The target was a DUF3006 domain-containing protein from Planococcaceae, of which the sequence here may be one domain. The site spanned strands and loops, with leucine and tyrosine side chains flanked by charged residues.

Target sequence: MGNQVTIIDYTEQGNSIYVNLEVLDAGQDKIYAEEVRFLDDLLYGDLVHAKRSPLTDGCREETIQYLRNYFNR

The starting binder, an antibody Fv: VH: EVQLVQSGAEVKKPGDSLKISCKGSGYNFTNRYIGWVRQKPGKGLEWMGIIDAKSSDTRYSPSSLGQVSISVDKSISTAYLQWSSLKASDTAMYYCARVVINLDPRNREMLVRYWGQGTLVTVSS VL: QSVLTQPPSVSAAPGQKVTISCSGSNSNIGSAGVSWYQQLPETAPKLLIYEDSERVSGIPDRFSGSKSGTSATLGITGLQTGDEADYYCGTLDVSLDELVFGTGTKVTVL

Computed backbone of the complex, before any changes:
């Protein structure tokens, strides 16, 4: 019904966390799967990027908040 | 919390040697990139160079090459900036920097995430 | 040495918007993410924006960044007296393989 963010798996290496992510964007009725990366506390990846993300703005914000909460970032 | 604590202000004369320090604390602080940024009085920020503490590779900006030494002691999480012979033109605030480098072609980036409080170096006769 | 060009100063009244431009080249802004730094009086710089437009956690959304071609822009809306500072852009120059900073912009709140 609403958006869903699922962490498939993740790997920590040095100051990076590589996160394989699956996101259901309910507004588009579409599922996206992509790797995102924390480098220190900075978040990188197309799914989370303000301009390049294919997600609706609300779904992108929910995805970011979910990731930051999950990793305490 | 990530913190970079620098050694105190220095008043020196031309020709003096000097080594200033930057001690890091916090999760994974000194396992990779530490840099130095200079700010001369009333001027902007100027990149000086970087050390990869993991590989010991060091790179200098053209203006810093041959003028200063960057080093690290990983066992005490401390980076150093060192002059063998100071000049009056070395008067500046010196910031140590925790540098983030992302080489992913989609997200290529280099930036300073965390800054030390600065060390003021004054060189005058 | 390569630098990124910024206006020396901008000013506006409280509550208004200012924008700060940062002009570079294909080897820097055109090839790598742009960061923005705030340097309050007598303090070290602080990272505000990375990857052109991404705010660091805790930075209010009245700070925004954008990029077009080889130019970047920092916007500050709802200007407050606490925003009086020097602002710098920065980016990787891929041809020099080094970080380069802008010339700096002083923001004054009238």
């Amino acid at each position: 019904m609403g958006n869903q963010v699922t962490i498939i798996d993740y790997t920590e290496q040095g100051n990076s966390i590589y996160v394989n992510l699956e996101v259901l964007d309910a507004g588009q009725d579409k599922i996206y799967a992509e790797e995102v990366r924390f480098l220190d506390d900075l978040l990188y990846g197309d799914l989370v990027h303000a301009k390049r993300s294919p997600l609706t703005d609300g779904c992108r914000e929910e995805t970011i908040q979910y990731l930051r909460n999950y990793f305490n970032r | 919390e990530v913190q970079l604590v620098q050694s105190g202000a220095e008043v020196k004369k031309p020709g003096d040697s000097l080594k200033i320090s930057c001690k890091g604390s916090g999760y994974n602080f000194t396992n990779r990139y530490i840099g130095w940024v200079r700010q001369k009085p009333g001027k902007g920020l100027e990149w000086m160079g970087i050390i990869d503490a993991k590989s010991s590779d060091t790179r200098y900006s053209p203006s810093s090459l041959g003028q200063v030494s960057i080093s690290v002691d990983k066992s005490i999480s401390t980076a150093y900036l060192q002059w063998s012979s100071l000049k009056a033109s070395d008067t500046a605030m010196y910031y140590c920097a925790r540098v983030v480098i992302n080489l992913d072609p989609r997200n290529r980036e280099m930036l300073v995430r965390y800054w030390g409080q600065g060390t003021l170096v004054t060189v005058s006769s | 040495q390569s630098v990124l060009t910024q206006p020396p100063s901008v000013s506006a009244a409280p509550g208004q918007k200012v924008t700060i431009s940062c002009s570079g080249s294909n080897s820097n802004i055109g090839s790598a993410g742009v960061s923005w730094y705030q340097q309050l009086p007598e303090t070290a710089p602080k990272l505000l924006i990375y990857e052109d437009s991404e705010r660091v956690s805790g930075i209010p959304d009245r700070f925004s960044g954008s990029k077009s071609g080889t130019s970047a822009t920092l916007g500050i809306t709802g200007l407050q007296t606490g925003d009086e500072a020097d602002y710098y852009c920065g980016t990787l120059d891929v041809s020099l393989d080094e970080l380069v900073f802008g010339t700096g912009t002083k923001v004054t709140v009238l």

All structures and effects on binding were computed rather than measured, and may be mistaken. H: and L: mark the binder's heavy and light chains, and unprefixed residues are the target's. Numbering is sequential along each chain. Each design was made from, and compared with, the best so far, called the reference.

At the start, CDR-H3 lay across L39, L42 and Y44, with salt bridges to D40, D41 and D46. The light chain shared L42 and Y44 and reached the loop from H49 to R52.

## Design 1: H:N28K

In the presence of H:N28K, predicted binding appeared unaffected. The CDR-H1 asparagine had only grazed G14, and the lysine found no lasting partner. Nearby H:R32 gained contacts with N15 and D40, without evident benefit, and the mutation was not kept.

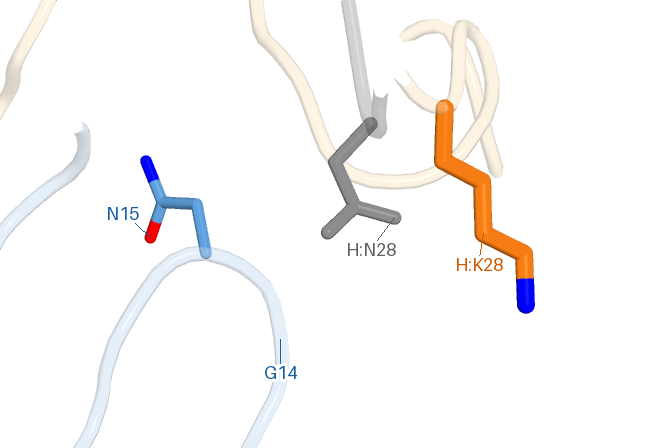
H:N28K near G14 and N15, with the old side chain in gray, the new in orange and target residues in blue. These views use one predicted model apiece and draw its polar contacts as dashes; the text goes by what most predictions agree on, which may be fewer bonds.

## Design 2: H:E109M

The thing to know about H:E109M is that it greatly weakened the predicted interaction. This CDR-H3 glutamate had hydrogen-bonded to Y44, and with methionine the binder could not be placed reliably. A carboxylate accepts hydrogen bonds far better than a thioether, which may explain the loss.

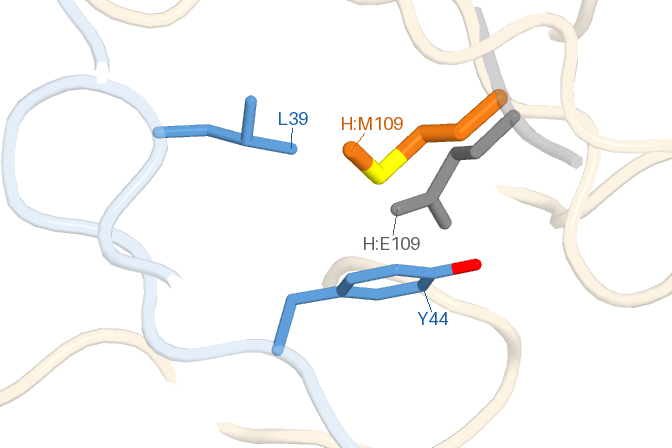
H:E109M beside L39 and Y44.

## Design 3: H:R98K and H:V100F

The pair H:R98K and H:V100F is worth a look, because it impaired modelled binding. In CDR-H3, the arginine had formed a salt bridge with D40, while the valine rested against L39 and L42. The new complex was too uncertain to interpret. Lysine's shorter reach or phenylalanine's bulk could have been responsible.

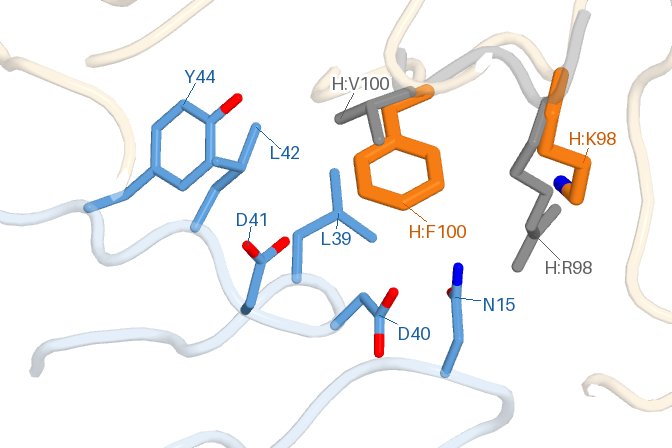
H:R98K and H:V100F with N15, L39, D40, D41, L42 and Y44.

## Design 4: H:V100M

Computationally, the binder carrying H:V100M alone bound less favorably than the reference. No dependable arrangement replaced the valine's fit against L39 and L42. Since methionine is also hydrophobic, this spot probably preferred a compact side chain, consistent with the phenylalanine design.

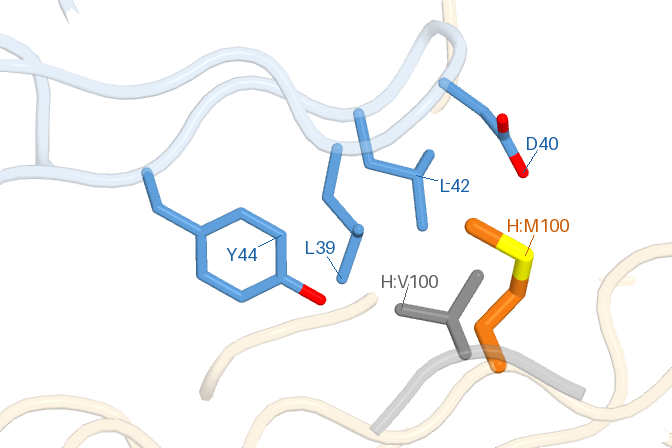
H:V100M among L39, D40, L42 and Y44.

## Design 5: H:N102P

With H:N102P, affinity was expected to hold steady. The CDR-H3 asparagine had hydrogen-bonded to R37 and touched L39 and Y44. Proline bonded to R37 through its backbone and still met Y44, which perhaps sufficed, although H:N107 lost its own Y44 contact. The starting binder remained the reference.

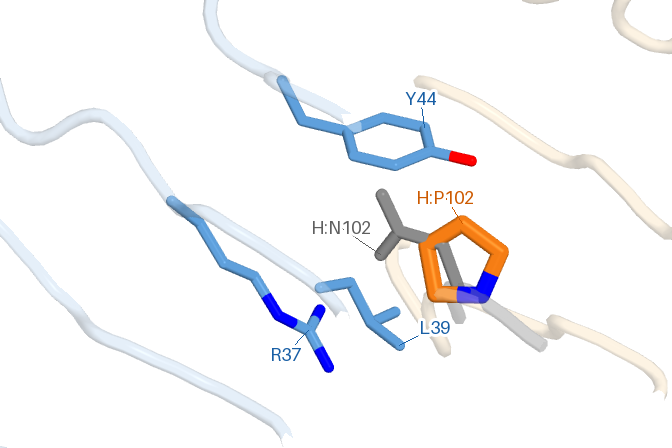
H:N102P with R37, L39 and Y44.

## Design 6: H:I101L and H:N107Y

In the presence of H:I101L and H:N107Y, predicted binding appeared enhanced. Both lay in CDR-H3, where H:101 only brushed L39 before and after. H:N107 had touched just Y44, whereas the tyrosine lay against Y44, G45 and R52 and hydrogen-bonded to E34 and to the side chain and backbone of D46.

A broad ring with a hydroxyl plausibly suited this mixed aromatic and polar surface, but the comparison could not credit either mutation alone. Both were carried forward in the new reference.

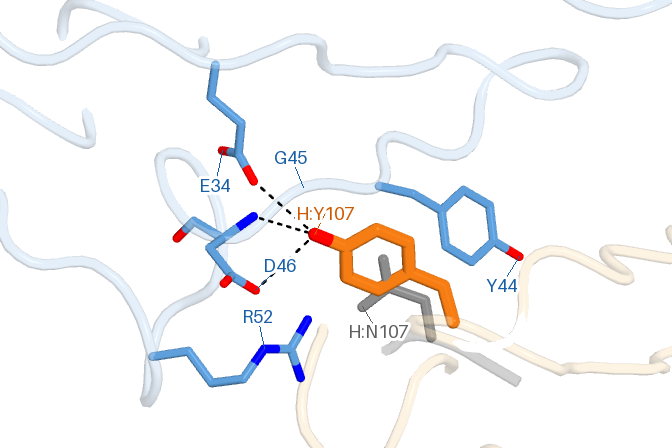
H:N107Y with E34, Y44, G45, D46 and R52.

## Design 7: H:N102D and H:D104S

Together, H:N102D and H:D104S sharply weakened the computed interaction. H:N102 had contacted R37 and L39, and the aspartate instead formed a salt bridge with R37 and hydrogen bonds to S16 and Y18. Farther along the loop, H:104 traded a glancing contact with R37 for a hydrogen bond to Y18.

The binder also shifted, gaining some contacts elsewhere while H:Y107 lost E34, G45 and the D46 backbone. The new polar bonds may have come at the expense of the overall fit.

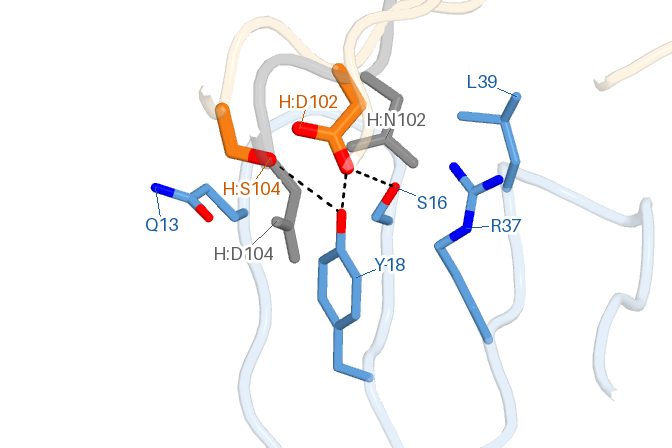
H:N102D and H:D104S with Q13, S16, Y18, R37 and L39, the old binder superimposed on the new pose.

## Design 8: L:S53W

L:S53W is worth a look, because it hardly moved predicted binding. The CDR-L2 serine had hydrogen-bonded to H49 and touched K51, and tryptophan spread over H49, A50 and K51. The wider packing may have been offset by lost polar contacts, including the salt bridge from L:E51 to R52. Serine was retained.

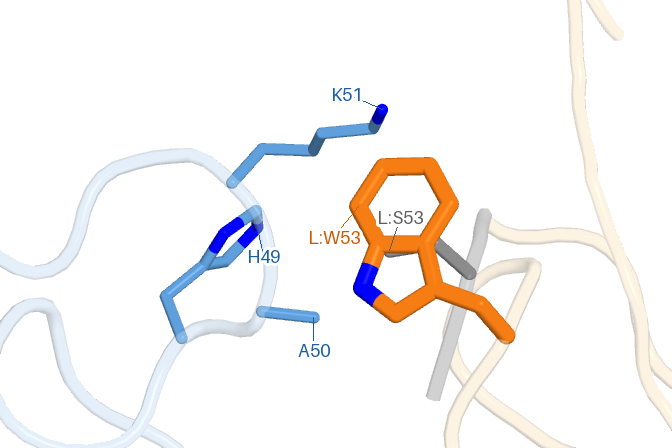
L:S53W beside H49, A50 and K51.

## Design 9: L:Y50L

Computationally, the binder carrying L:Y50L bound less well than the reference. This framework tyrosine had nestled against L42 and Y44 and hydrogen-bonded to the L43 backbone. Leucine kept only L42, and neighboring L:E51 lost its bonds to H49 and R52. Hydrophobicity alone apparently could not replace the ring and its hydroxyl.

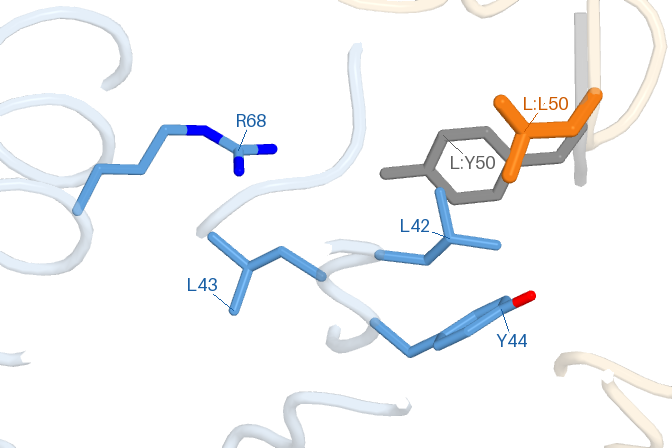
L:Y50L with L42, L43, Y44 and R68.

## Design 10: H:Y114L

With H:Y114L, expected affinity held steady. The tyrosine, at the end of CDR-H3, had scarcely reached D41, and leucine made no consistent contact. There was probably little to lose, and the reference stood.

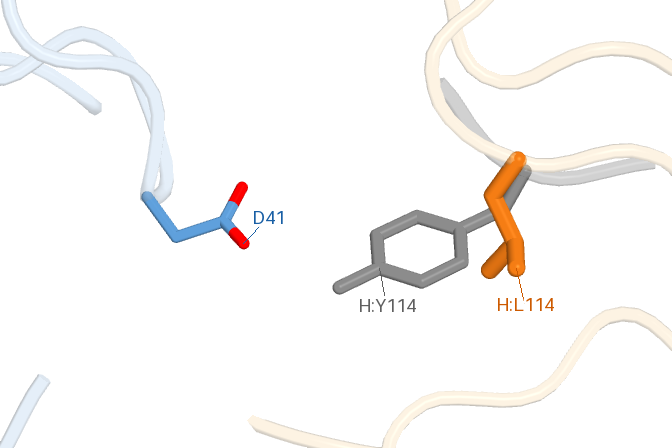
H:Y114L near D41.

## Design 11: H:Y107R and H:L111I

In the presence of H:Y107R and H:L111I, modelled binding appeared greatly diminished. Arginine kept Y44 and formed a salt bridge with D46, but gave up E34 and G45 and brought its positive charge close to R52. Also in CDR-H3, isoleucine only skimmed L42 and Y44, where leucine had packed against L42. Charge repulsion, looser packing or both could have done the damage.

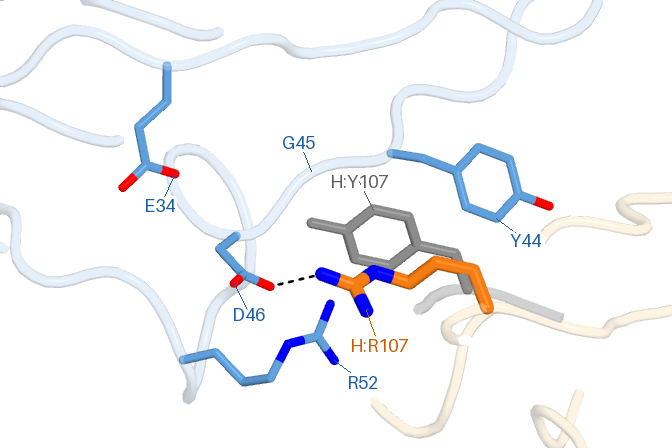
H:Y107R with E34, Y44, G45, D46 and R52.

## Design 12: H:R113H

The thing to know about H:R113H is that it left the predicted interaction much as it was. The CDR-H3 arginine's salt bridge to D41 disappeared, but histidine touched D41 and preserved the L42 contact. A new hydrogen bond from H:Y114 to D41 may have compensated. The reference kept its arginine.

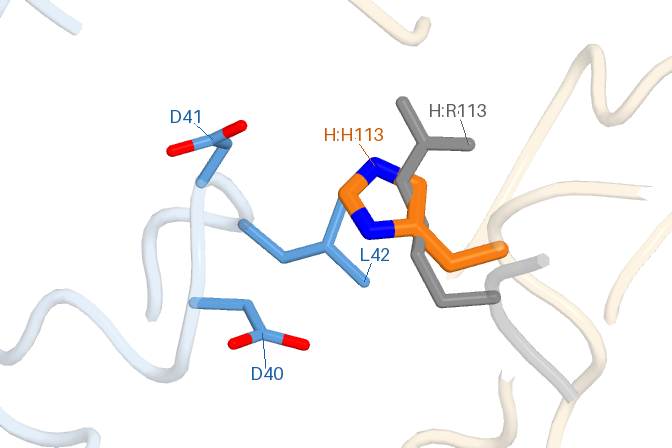
H:R113H beside D40, D41 and L42.

## Design 13: H:Y107S

H:Y107S is worth a look, because it made little difference to computed binding. The tyrosine's network gave way to a hydrogen bond with R52, and the light chain lost contacts with H49 and R52. Meanwhile, H:R106 picked up D46 and R52, possibly making up the shortfall. Tyrosine stayed, but this result cautioned against attributing the gain in design 6 to its ring.

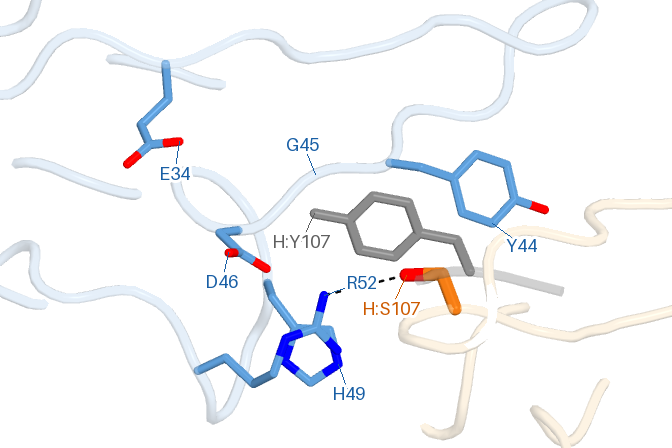
H:Y107S with E34, Y44, G45, D46, H49 and R52.

## Design 14: H:N102S

Computationally, the binder carrying H:N102S bound more favorably than the reference, and replaced it. Serine kept the hydrogen bond to R37 and let go of L39. H:Y107 settled against R37, losing its bonds to E34 and the D46 backbone, and H:V100 left L42.

A small, neutral hydrogen-bonding residue may have let the loop sit more comfortably, without proline's rigidity or aspartate's charge. The contacts alone did not explain the gain.

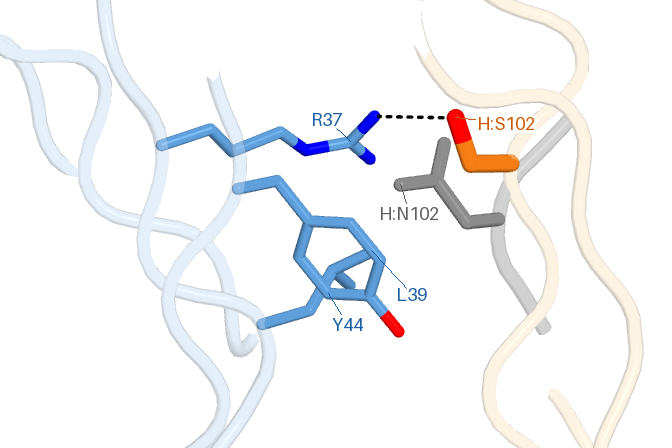
H:N102S with R37, L39 and Y44.

## Design 15: H:E109V

With H:E109V, affinity was predicted to fall. Valine still touched Y44 but could not make the glutamate's hydrogen bond, and new contacts elsewhere with R37 and L42 did not compensate. Taken with the methionine result, this suggested that the polar bond to Y44 mattered.

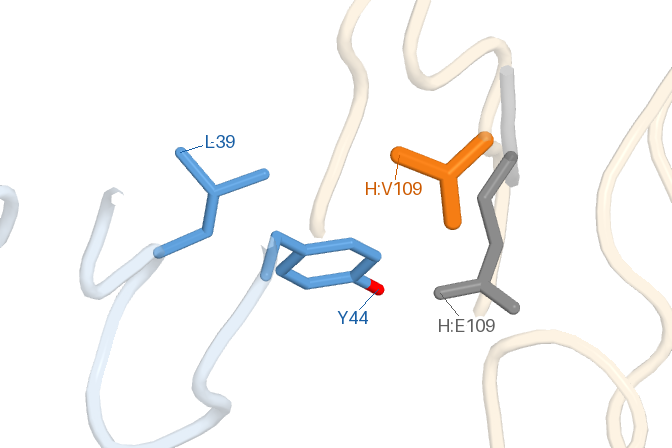
H:E109V beside L39 and Y44.

## Design 16: H:R32H

In the presence of H:R32H, modelled binding appeared enhanced. In the reference, this CDR-H1 arginine had no stable partner on the target. Histidine rested against N15, and H:V100 gained contact with D40. The compact ring perhaps fitted this edge of the site better than a long, flexible cation. This design became the reference.

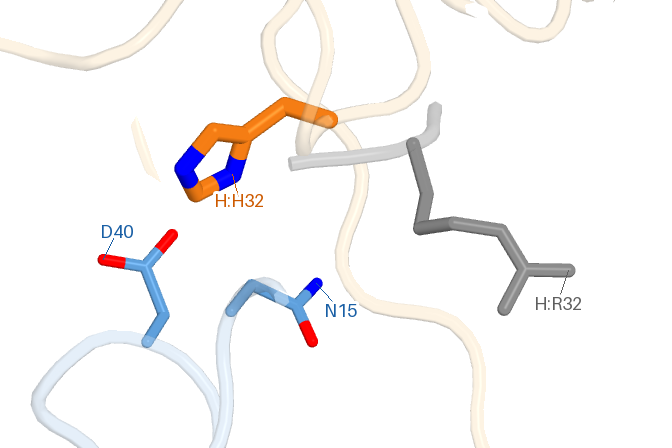
H:R32H with N15 and D40.

## Design 17: H:Y114F

The thing to know about H:Y114F is that it left the predicted interaction essentially unchanged. Either ring only grazed D40 and D41, so, as with leucine earlier, the position seemed tolerant. The mutation was not kept.

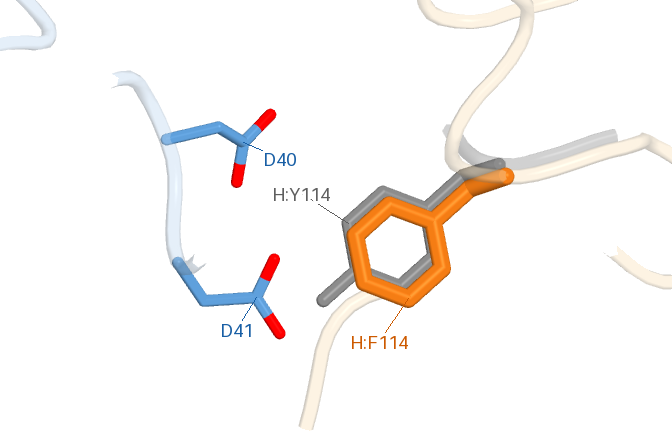
H:Y114F near D40 and D41.

## What the target wanted

The best binder was design 16, carrying H:R32H, H:I101L, H:N102S and H:N107Y. It was predicted to bind far better than the start, and its interface was modelled with confidence.

Its sequence: VH: EVQLVQSGAEVKKPGDSLKISCKGSGYNFTNHYIGWVRQKPGKGLEWMGIIDAKSSDTRYSPSSLGQVSISVDKSISTAYLQWSSLKASDTAMYYCARVVLSLDPRYREMLVRYWGQGTLVTVSS VL: QSVLTQPPSVSAAPGQKVTISCSGSNSNIGSAGVSWYQQLPETAPKLLIYEDSERVSGIPDRFSGSKSGTSATLGITGLQTGDEADYYCGTLDVSLDELVFGTGTKVTVL

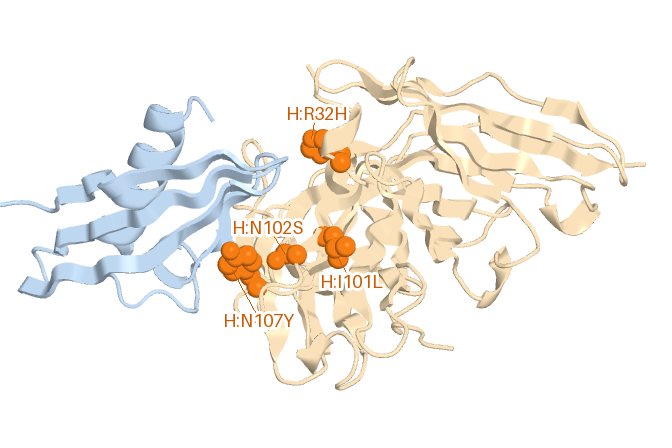
The whole final complex, with the target in pale blue, the binder in pale orange and side chains that differ from the start as orange spheres.

The predictions favored close packing on L39, L42 and Y44, supplied by compact H:V100, aliphatic H:L111 and aromatic L:Y50, with hydrogen bonds from H:E109 to Y44 and from L:Y50 to the L43 backbone. Salt bridges surrounded this center, joining H:R98 to D40, H:R106 to E35, L:E51 to R52 and H:R113 to D41, though histidine served about as well at H:113.

They also favored small, neutral serine at H:102 facing R37, and histidine at H:32 against N15. With leucine at H:101, either tyrosine or serine suited H:107, while H:28, H:114 and L:53 tolerated the substitutions tried.

The predictions argued against larger side chains at H:100, nonpolar ones at H:109 and leucine at L:50. Lysine at H:98, aspartate at H:102 and arginine at H:107 beside R52 were also suspect, though each was tested only alongside a second mutation.